Scientist: The target is the SseB protein C-terminal domain-containing protein from Arenimonas oryziterrae, possibly just one domain of it: MSAEWEQLDRTAKSAMTAVLKKYRDVQCAYLLKRFDEGGVSHFTLSIVFDGEANSEAINAAISAFAGVAPPEKELEVLLLTPDLQRKVIAQAKAEPFYVRD

The starting binder is a nanobody, numbered sequentially rather than by an antibody scheme: QVQLVESGGGLVRPGGSLRLSCAASGSTDNIYRMGWYRQAPGKQRELVARILFVGITEYADSVKGRFTISRDNAKNAVYLQMNSLKPEDTAVYYCNALQIRGDLYDYWGQGTQVTVSS

Predicted starting complex, target first:
């Protein structure tokens, strides 16, 4: 992973954590790099909620990412149910960048 | 690494049918999503249909009711049944797989040509 993507990864996670902690229904969040044959193509955000997805929390995280990312760096959102998160993300060894207390 | 091999493309008249197949091989653990995208000359690649490991599907509006995606998890294969084909369906169709391995990994096949001639 290039230094540019690594710096953006750290900066984006910090910015999104600051906004996500304001939303009590957010359980955890993942920021995953999307790789294709040309290397990293964009980031994918996935947020796990207690219940129904909260569009305000999602939009706040998107805005936080946009505030620190160059305009060419795209963010994709992938919604996971708690059951799917357990079976796919945890078994695939994905780690959250934010977990609610 | 995952390798994707498509088959089933060809030339067909409007109103006809084709069935595309794609098989994944290699390190195929945790393939979360498979799907079909298409690209006509001079256009951007667009989603046609995709299916999650758990069977949830999504279709482009332009193909709903005509195309059906299905998946065989034991074979790591995905299929696209294309009925009532129209000239605007003419494109190279690409198989895609999304693997979760700490991060997300996209794999693409070489593509198969579908031509619907009036």

How does it sit?

Colleague: Every structure and binding effect here is computed, not measured. In the binder's CDR3 loop, Leu104 and Asp106 form backbone hydrogen bonds with a target strand at Lys33 and Phe35. Binder Tyr32, Val54 and Ile100 meet a nonpolar patch that includes target helix residues Leu84 and Val88. Each design is compared with the parent sequence, the best so far.

Scientist: What does p.Tyr32Arg do in CDR1?

Colleague: It scores far below the parent sequence. Tyrosine rests against target Leu78, Leu80 and Leu84, whereas the arginine design cannot be placed reliably. A charge probably suits those leucines poorly.

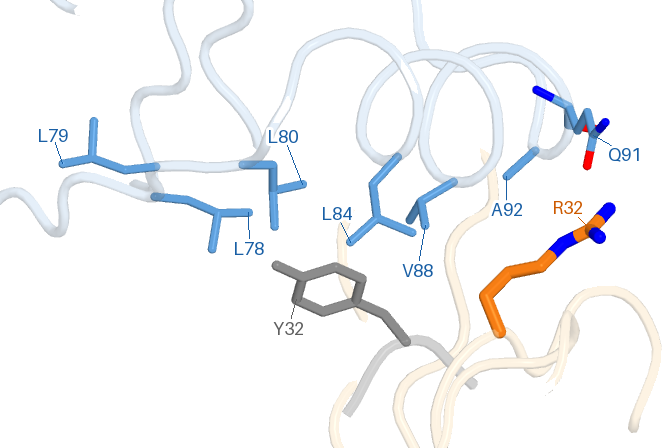
Substitution p.Tyr32Arg near target Leu78, Leu80 and Leu84, with the old side chain gray, the new one orange and target residues blue. Dashes in these pictures mark polar contacts in a single prediction; the discussion ignores those that don't recur across predictions.

Scientist: And p.Tyr32Pro/p.Leu104Tyr?

Colleague: This design scores below the parent, and its placement is uncertain. It alters both the leucine contact and binder Leu104, which nestles against target Leu32, Arg34 and Thr44. Proline's rigidity or tyrosine's bulk could be responsible.

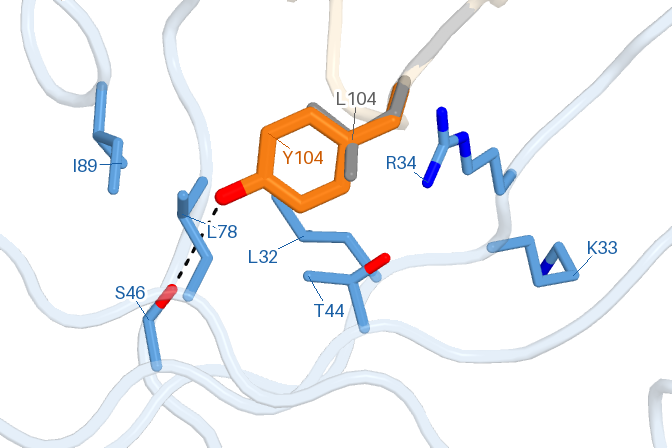
Substitution p.Leu104Tyr with target Leu32, Arg34 and Thr44.

Scientist: What about p.Leu52Asn in CDR2?

Colleague: It is expected to be a stronger binder and becomes the parent sequence. Neither residue touches the target consistently, so the contacts don't explain the gain.

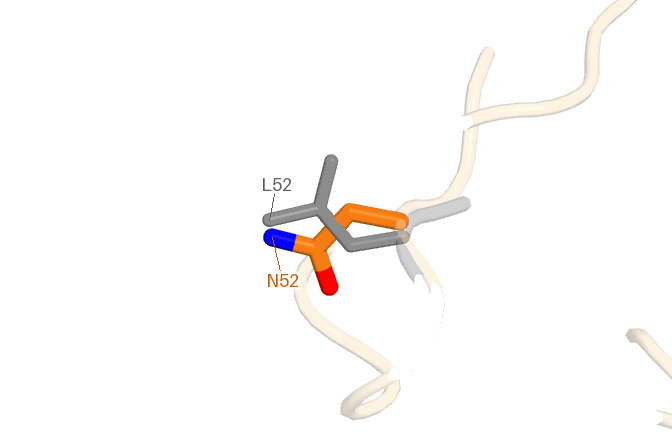
Substitution p.Leu52Asn, with no target residue close enough to draw.

Scientist: And p.Leu104Tyr alone?

Colleague: That scores far below the parent. Leucine fits against target Leu32, Arg34 and Thr44, but tyrosine leaves the binding geometry unresolved. The site may accommodate a large, polar-tipped ring poorly.

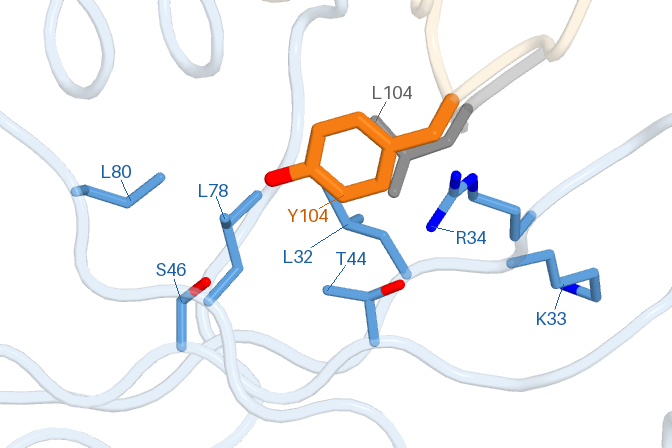
Substitution p.Leu104Tyr among target Leu32, Arg34, Thr44 and Ser46.

Scientist: How does p.Tyr32Ile/p.Gly102Ala fare?

Colleague: It scores above the parent, and both substitutions are kept. Binder position 32 stays hydrophobic, shifting from target Leu78 to Leu84. In CDR3, Ala102 only grazes target Gln91 and Ala92, losing glycine's backbone bond to Ala92. Binder Asn30 gains hydrogen bonds to target Lys87 and Gln91, and binder Phe53 meets target Asp83. Meanwhile, binder Ile100 leaves target Ala92, and binder Asp103 loses its hydrogen bond and salt bridge to target Lys33. The loops seem to resettle along the helix, though neither substitution can be credited alone.

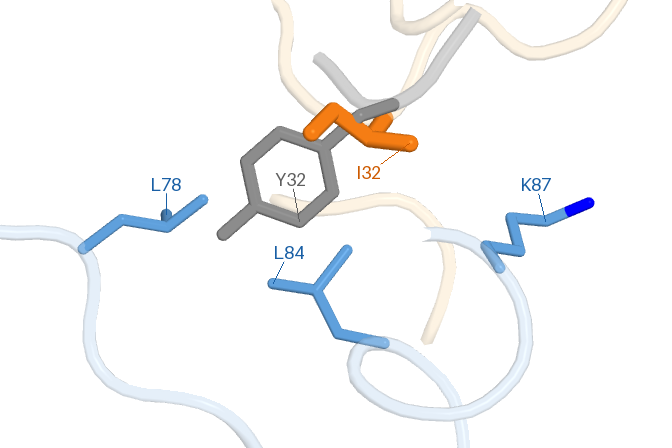
Substitution p.Tyr32Ile with target Leu78, Leu84 and Lys87.

Scientist: What about p.Ala102Leu/p.Leu104Arg?

Colleague: It is expected to be a much weaker binder, with no dependable placement. Leucine adds bulk beside target Gln91 and Ala92, and arginine brings positive charge toward target Arg34. Either could hurt.

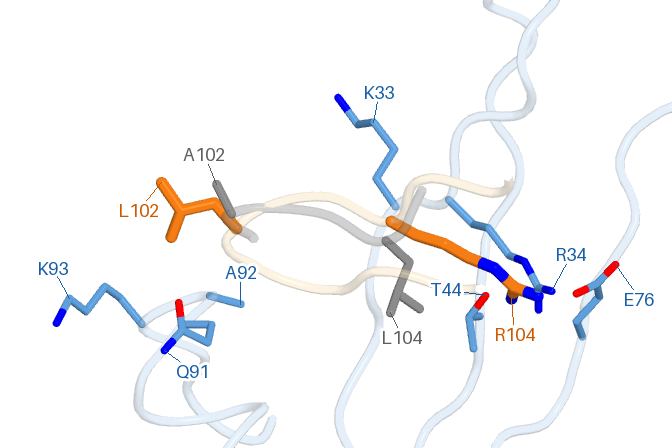
Substitutions p.Ala102Leu/p.Leu104Arg laid onto the parent's pose, with target Arg34, Thr44, Gln91 and Ala92.

Scientist: And p.Leu104Val/p.Tyr107Phe, both in CDR3?

Colleague: The pair scores far below the parent, and how it docks is unclear. Valine shortens the side chain reaching target Leu32 and Thr44, while phenylalanine removes a hydroxyl from a residue that only brushes target Glu37. Valine seems the likelier cause, but it isn't isolated.

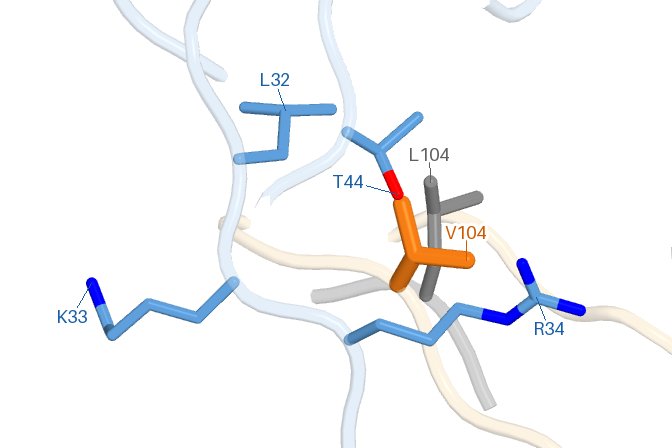
Substitution p.Leu104Val with target Leu32, Lys33, Arg34 and Thr44.

Scientist: What does p.Phe53Ile do in CDR2?

Colleague: It scores below the parent. The ring lies across target Asp83, Leu84 and Lys87, whereas isoleucine just skims Leu84. A broad aromatic face apparently covers this helix better.

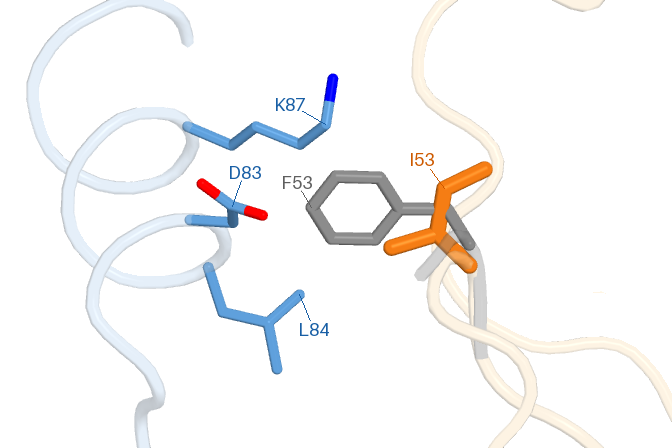
Substitution p.Phe53Ile beside target Asp83, Leu84 and Lys87.

Scientist: And p.Asp103Ser in CDR3?

Colleague: A weaker binder is expected. Both residues touch target Lys33 and Phe35, and binder Asp106 even gains contact with target Asp36. Negative charge near Lys33 may help without a steady salt bridge.

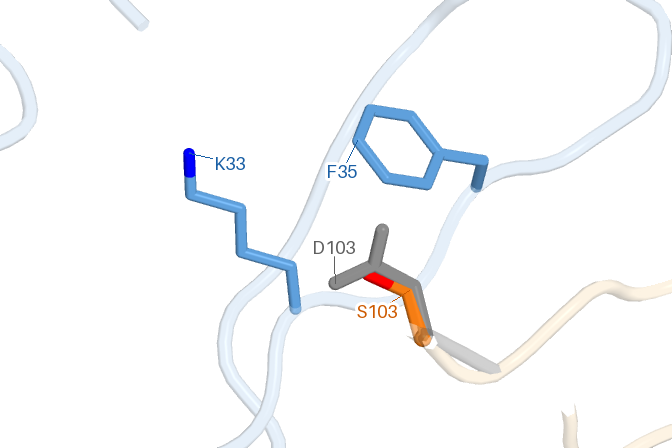
Substitution p.Asp103Ser with target Lys33 and Phe35.

Scientist: How about p.Arg33Lys in CDR1?

Colleague: It scores far below the parent and has no reliable docking. Binder Arg33 sits near target Arg34, a like charge, so its contacts don't explain the loss. Since lysine is also positive, arginine's reach or hydrogen bonding may matter.

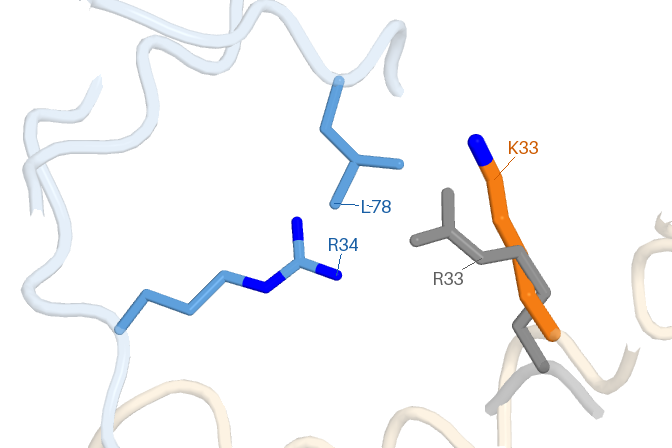
Substitution p.Arg33Lys near target Arg34 and Leu78.

Scientist: And p.Tyr105Phe in CDR3?

Colleague: This scores below the parent. Either ring leans on target Phe35, so the hydroxyl seems useful in a way the contacts don't reveal.

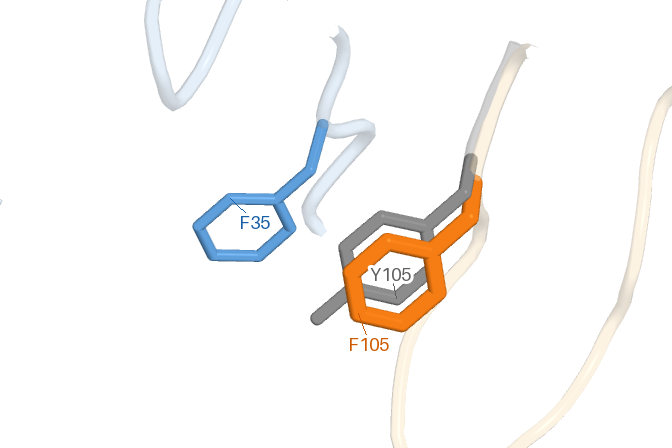
Substitution p.Tyr105Phe beside target Phe35.

Scientist: What about p.Arg101Lys in the same loop?

Colleague: It scores about level with the parent and isn't kept. The backbone hydrogen bond to target Ala92 persists, plausibly because it needs no particular side chain. Binder Ile32 and Ile100 gain contact with target Lys87, without evident benefit.

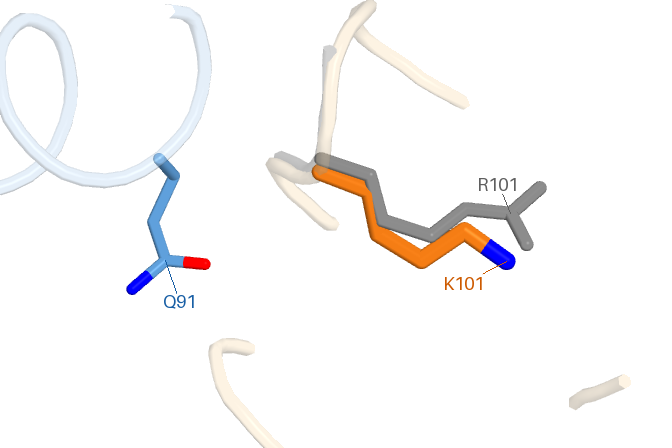
Substitution p.Arg101Lys near target Gln91.

Scientist: And p.Asp106Asn, also in CDR3?

Colleague: It is expected to be a stronger binder and becomes the parent sequence. Aspartate forms a salt bridge with target Arg34. Asparagine gives that up, but rests against target Arg34 and Asp36, hydrogen-bonds to Asp36 and keeps the backbone bond to target Phe35. Binder Arg33 also no longer sits close to target Arg34. A neutral amide probably suits a spot between opposite charges, donating a hydrogen bond where aspartate would be repelled.

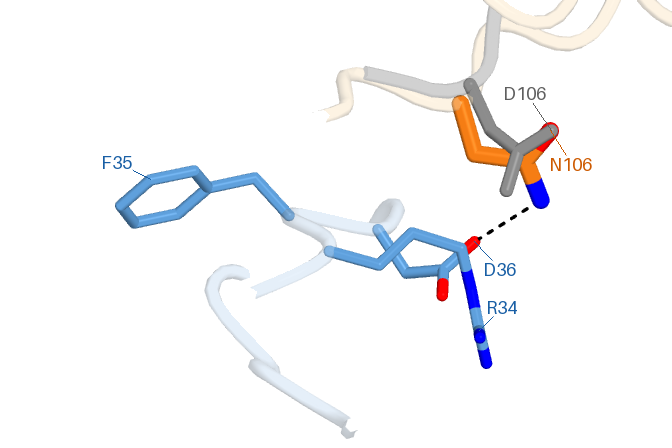
Substitution p.Asp106Asn with target Arg34, Phe35 and Asp36.

Scientist: How does p.Asn30Asp/p.Arg101Ser fare?

Colleague: It scores about the same, so the parent stays. In CDR1, Asp30 trades a hydrogen bond to target Lys87 for a salt bridge and still bonds to target Gln91. Binder Ser101 retains the backbone bond to target Ala92. Both look like even exchanges, although opposing effects could cancel.

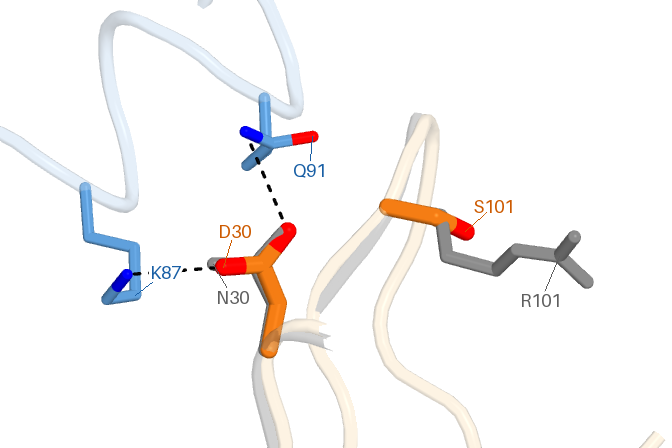
Substitutions p.Asn30Asp/p.Arg101Ser with target Lys87 and Gln91.

Scientist: And p.Leu98Asp/p.Leu104Val in CDR3?

Colleague: That design scores far below the parent. Binder Asp98 replaces leucine's packing against target Arg34 with a salt bridge, while Val104 keeps its backbone bonds but loses target Thr44. Binder Asn30 loses its hydrogen bonds, binder Arg50 loses a salt bridge to target Glu76, and binder Arg33 again approaches target Arg34. New packing by binder Asn30 and Ile100 apparently cannot compensate, and the blame cannot be assigned to one substitution.

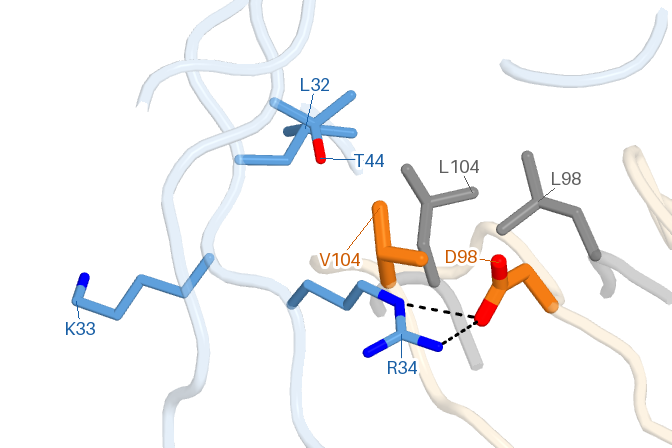
Substitutions p.Leu98Asp/p.Leu104Val with target Leu32, Arg34 and Thr44.

Scientist: What does p.Leu104Tyr do on this parent?

Colleague: It is expected to be a much weaker binder. Tyrosine keeps leucine's contacts and adds a hydrogen bond to target Ser46, and binder Asp103 regains one to target Lys33. However, binder Arg33 and Arg50 lose their salt bridges to target Glu76, and framework Trp108 leaves target Glu37. Fitting the ring probably displaces the binder elsewhere.

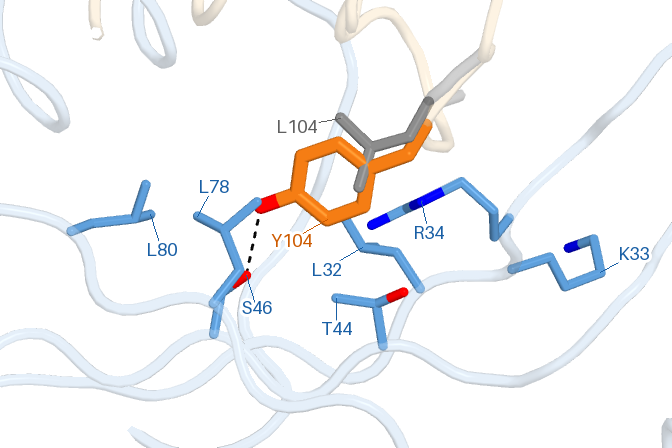
Substitution p.Leu104Tyr with target Leu32, Thr44 and Ser46.

Scientist: And p.Ile100Gln in CDR3?

Colleague: It scores far below the parent. Isoleucine lies against target Lys87, Val88 and Gln91, while glutamine retains only Val88. Hydrogen bonds from binder Asn30 to target Lys87 and binder Arg101 to target Ala92 disappear, and binder Arg33 nears target Arg34, although binder Asp103 regains its bonds to target Lys33. This helix face seems to prefer a nonpolar side chain.

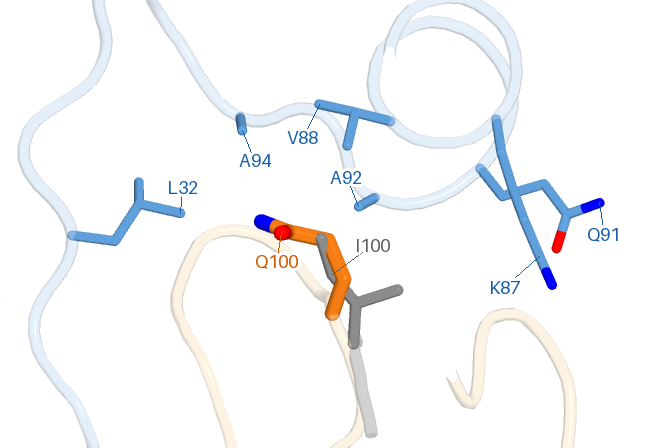
Substitution p.Ile100Gln with target Lys87, Val88, Gln91 and Ala92.

Scientist: Which design is best overall?

Colleague: The one carrying p.Tyr32Ile/p.Leu52Asn/p.Gly102Ala/p.Asp106Asn scores far above the start, with a confidently predicted interface. Its sequence is: QVQLVESGGGLVRPGGSLRLSCAASGSTDNIIRMGWYRQAPGKQRELVARINFVGITEYADSVKGRFTISRDNAKNAVYLQMNSLKPEDTAVYYCNALQIRADLYNYWGQGTQVTVSS

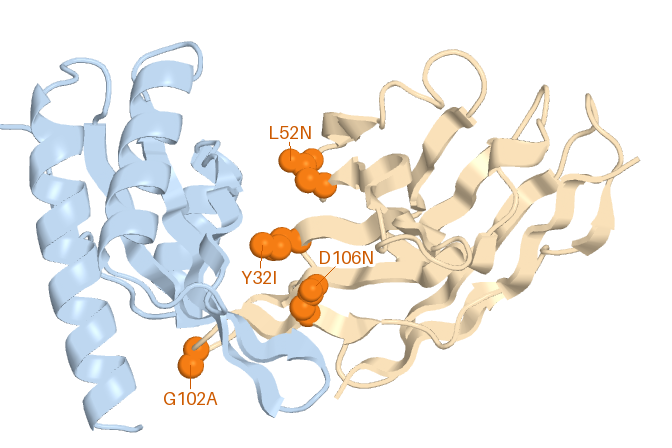
The whole final complex, with the target pale blue, the binder pale orange and side chains differing from the start as orange spheres.

Scientist: So what does this target want from a binder?

Colleague: The predictions favor a CDR3 backbone paired with the target strand at Lys33 and Phe35, carrying aspartate at 103, leucine at 104, tyrosine at 105 and a neutral amide at 106. Against the target helix, they favor nonpolar binder residues at 32 and 100 and an aromatic ring at 53, with a polar partner at 30. Binder Arg33 and Arg50 pair with target Glu76, while binder position 101 appears tolerant.

They disfavor arginine at binder position 32, lysine at 33, glutamine at 100 and tyrosine at 104, and every design replacing Leu104 scores below its parent. A new hydrogen bond or salt bridge is not expected to help when it costs contacts across the rest of the interface.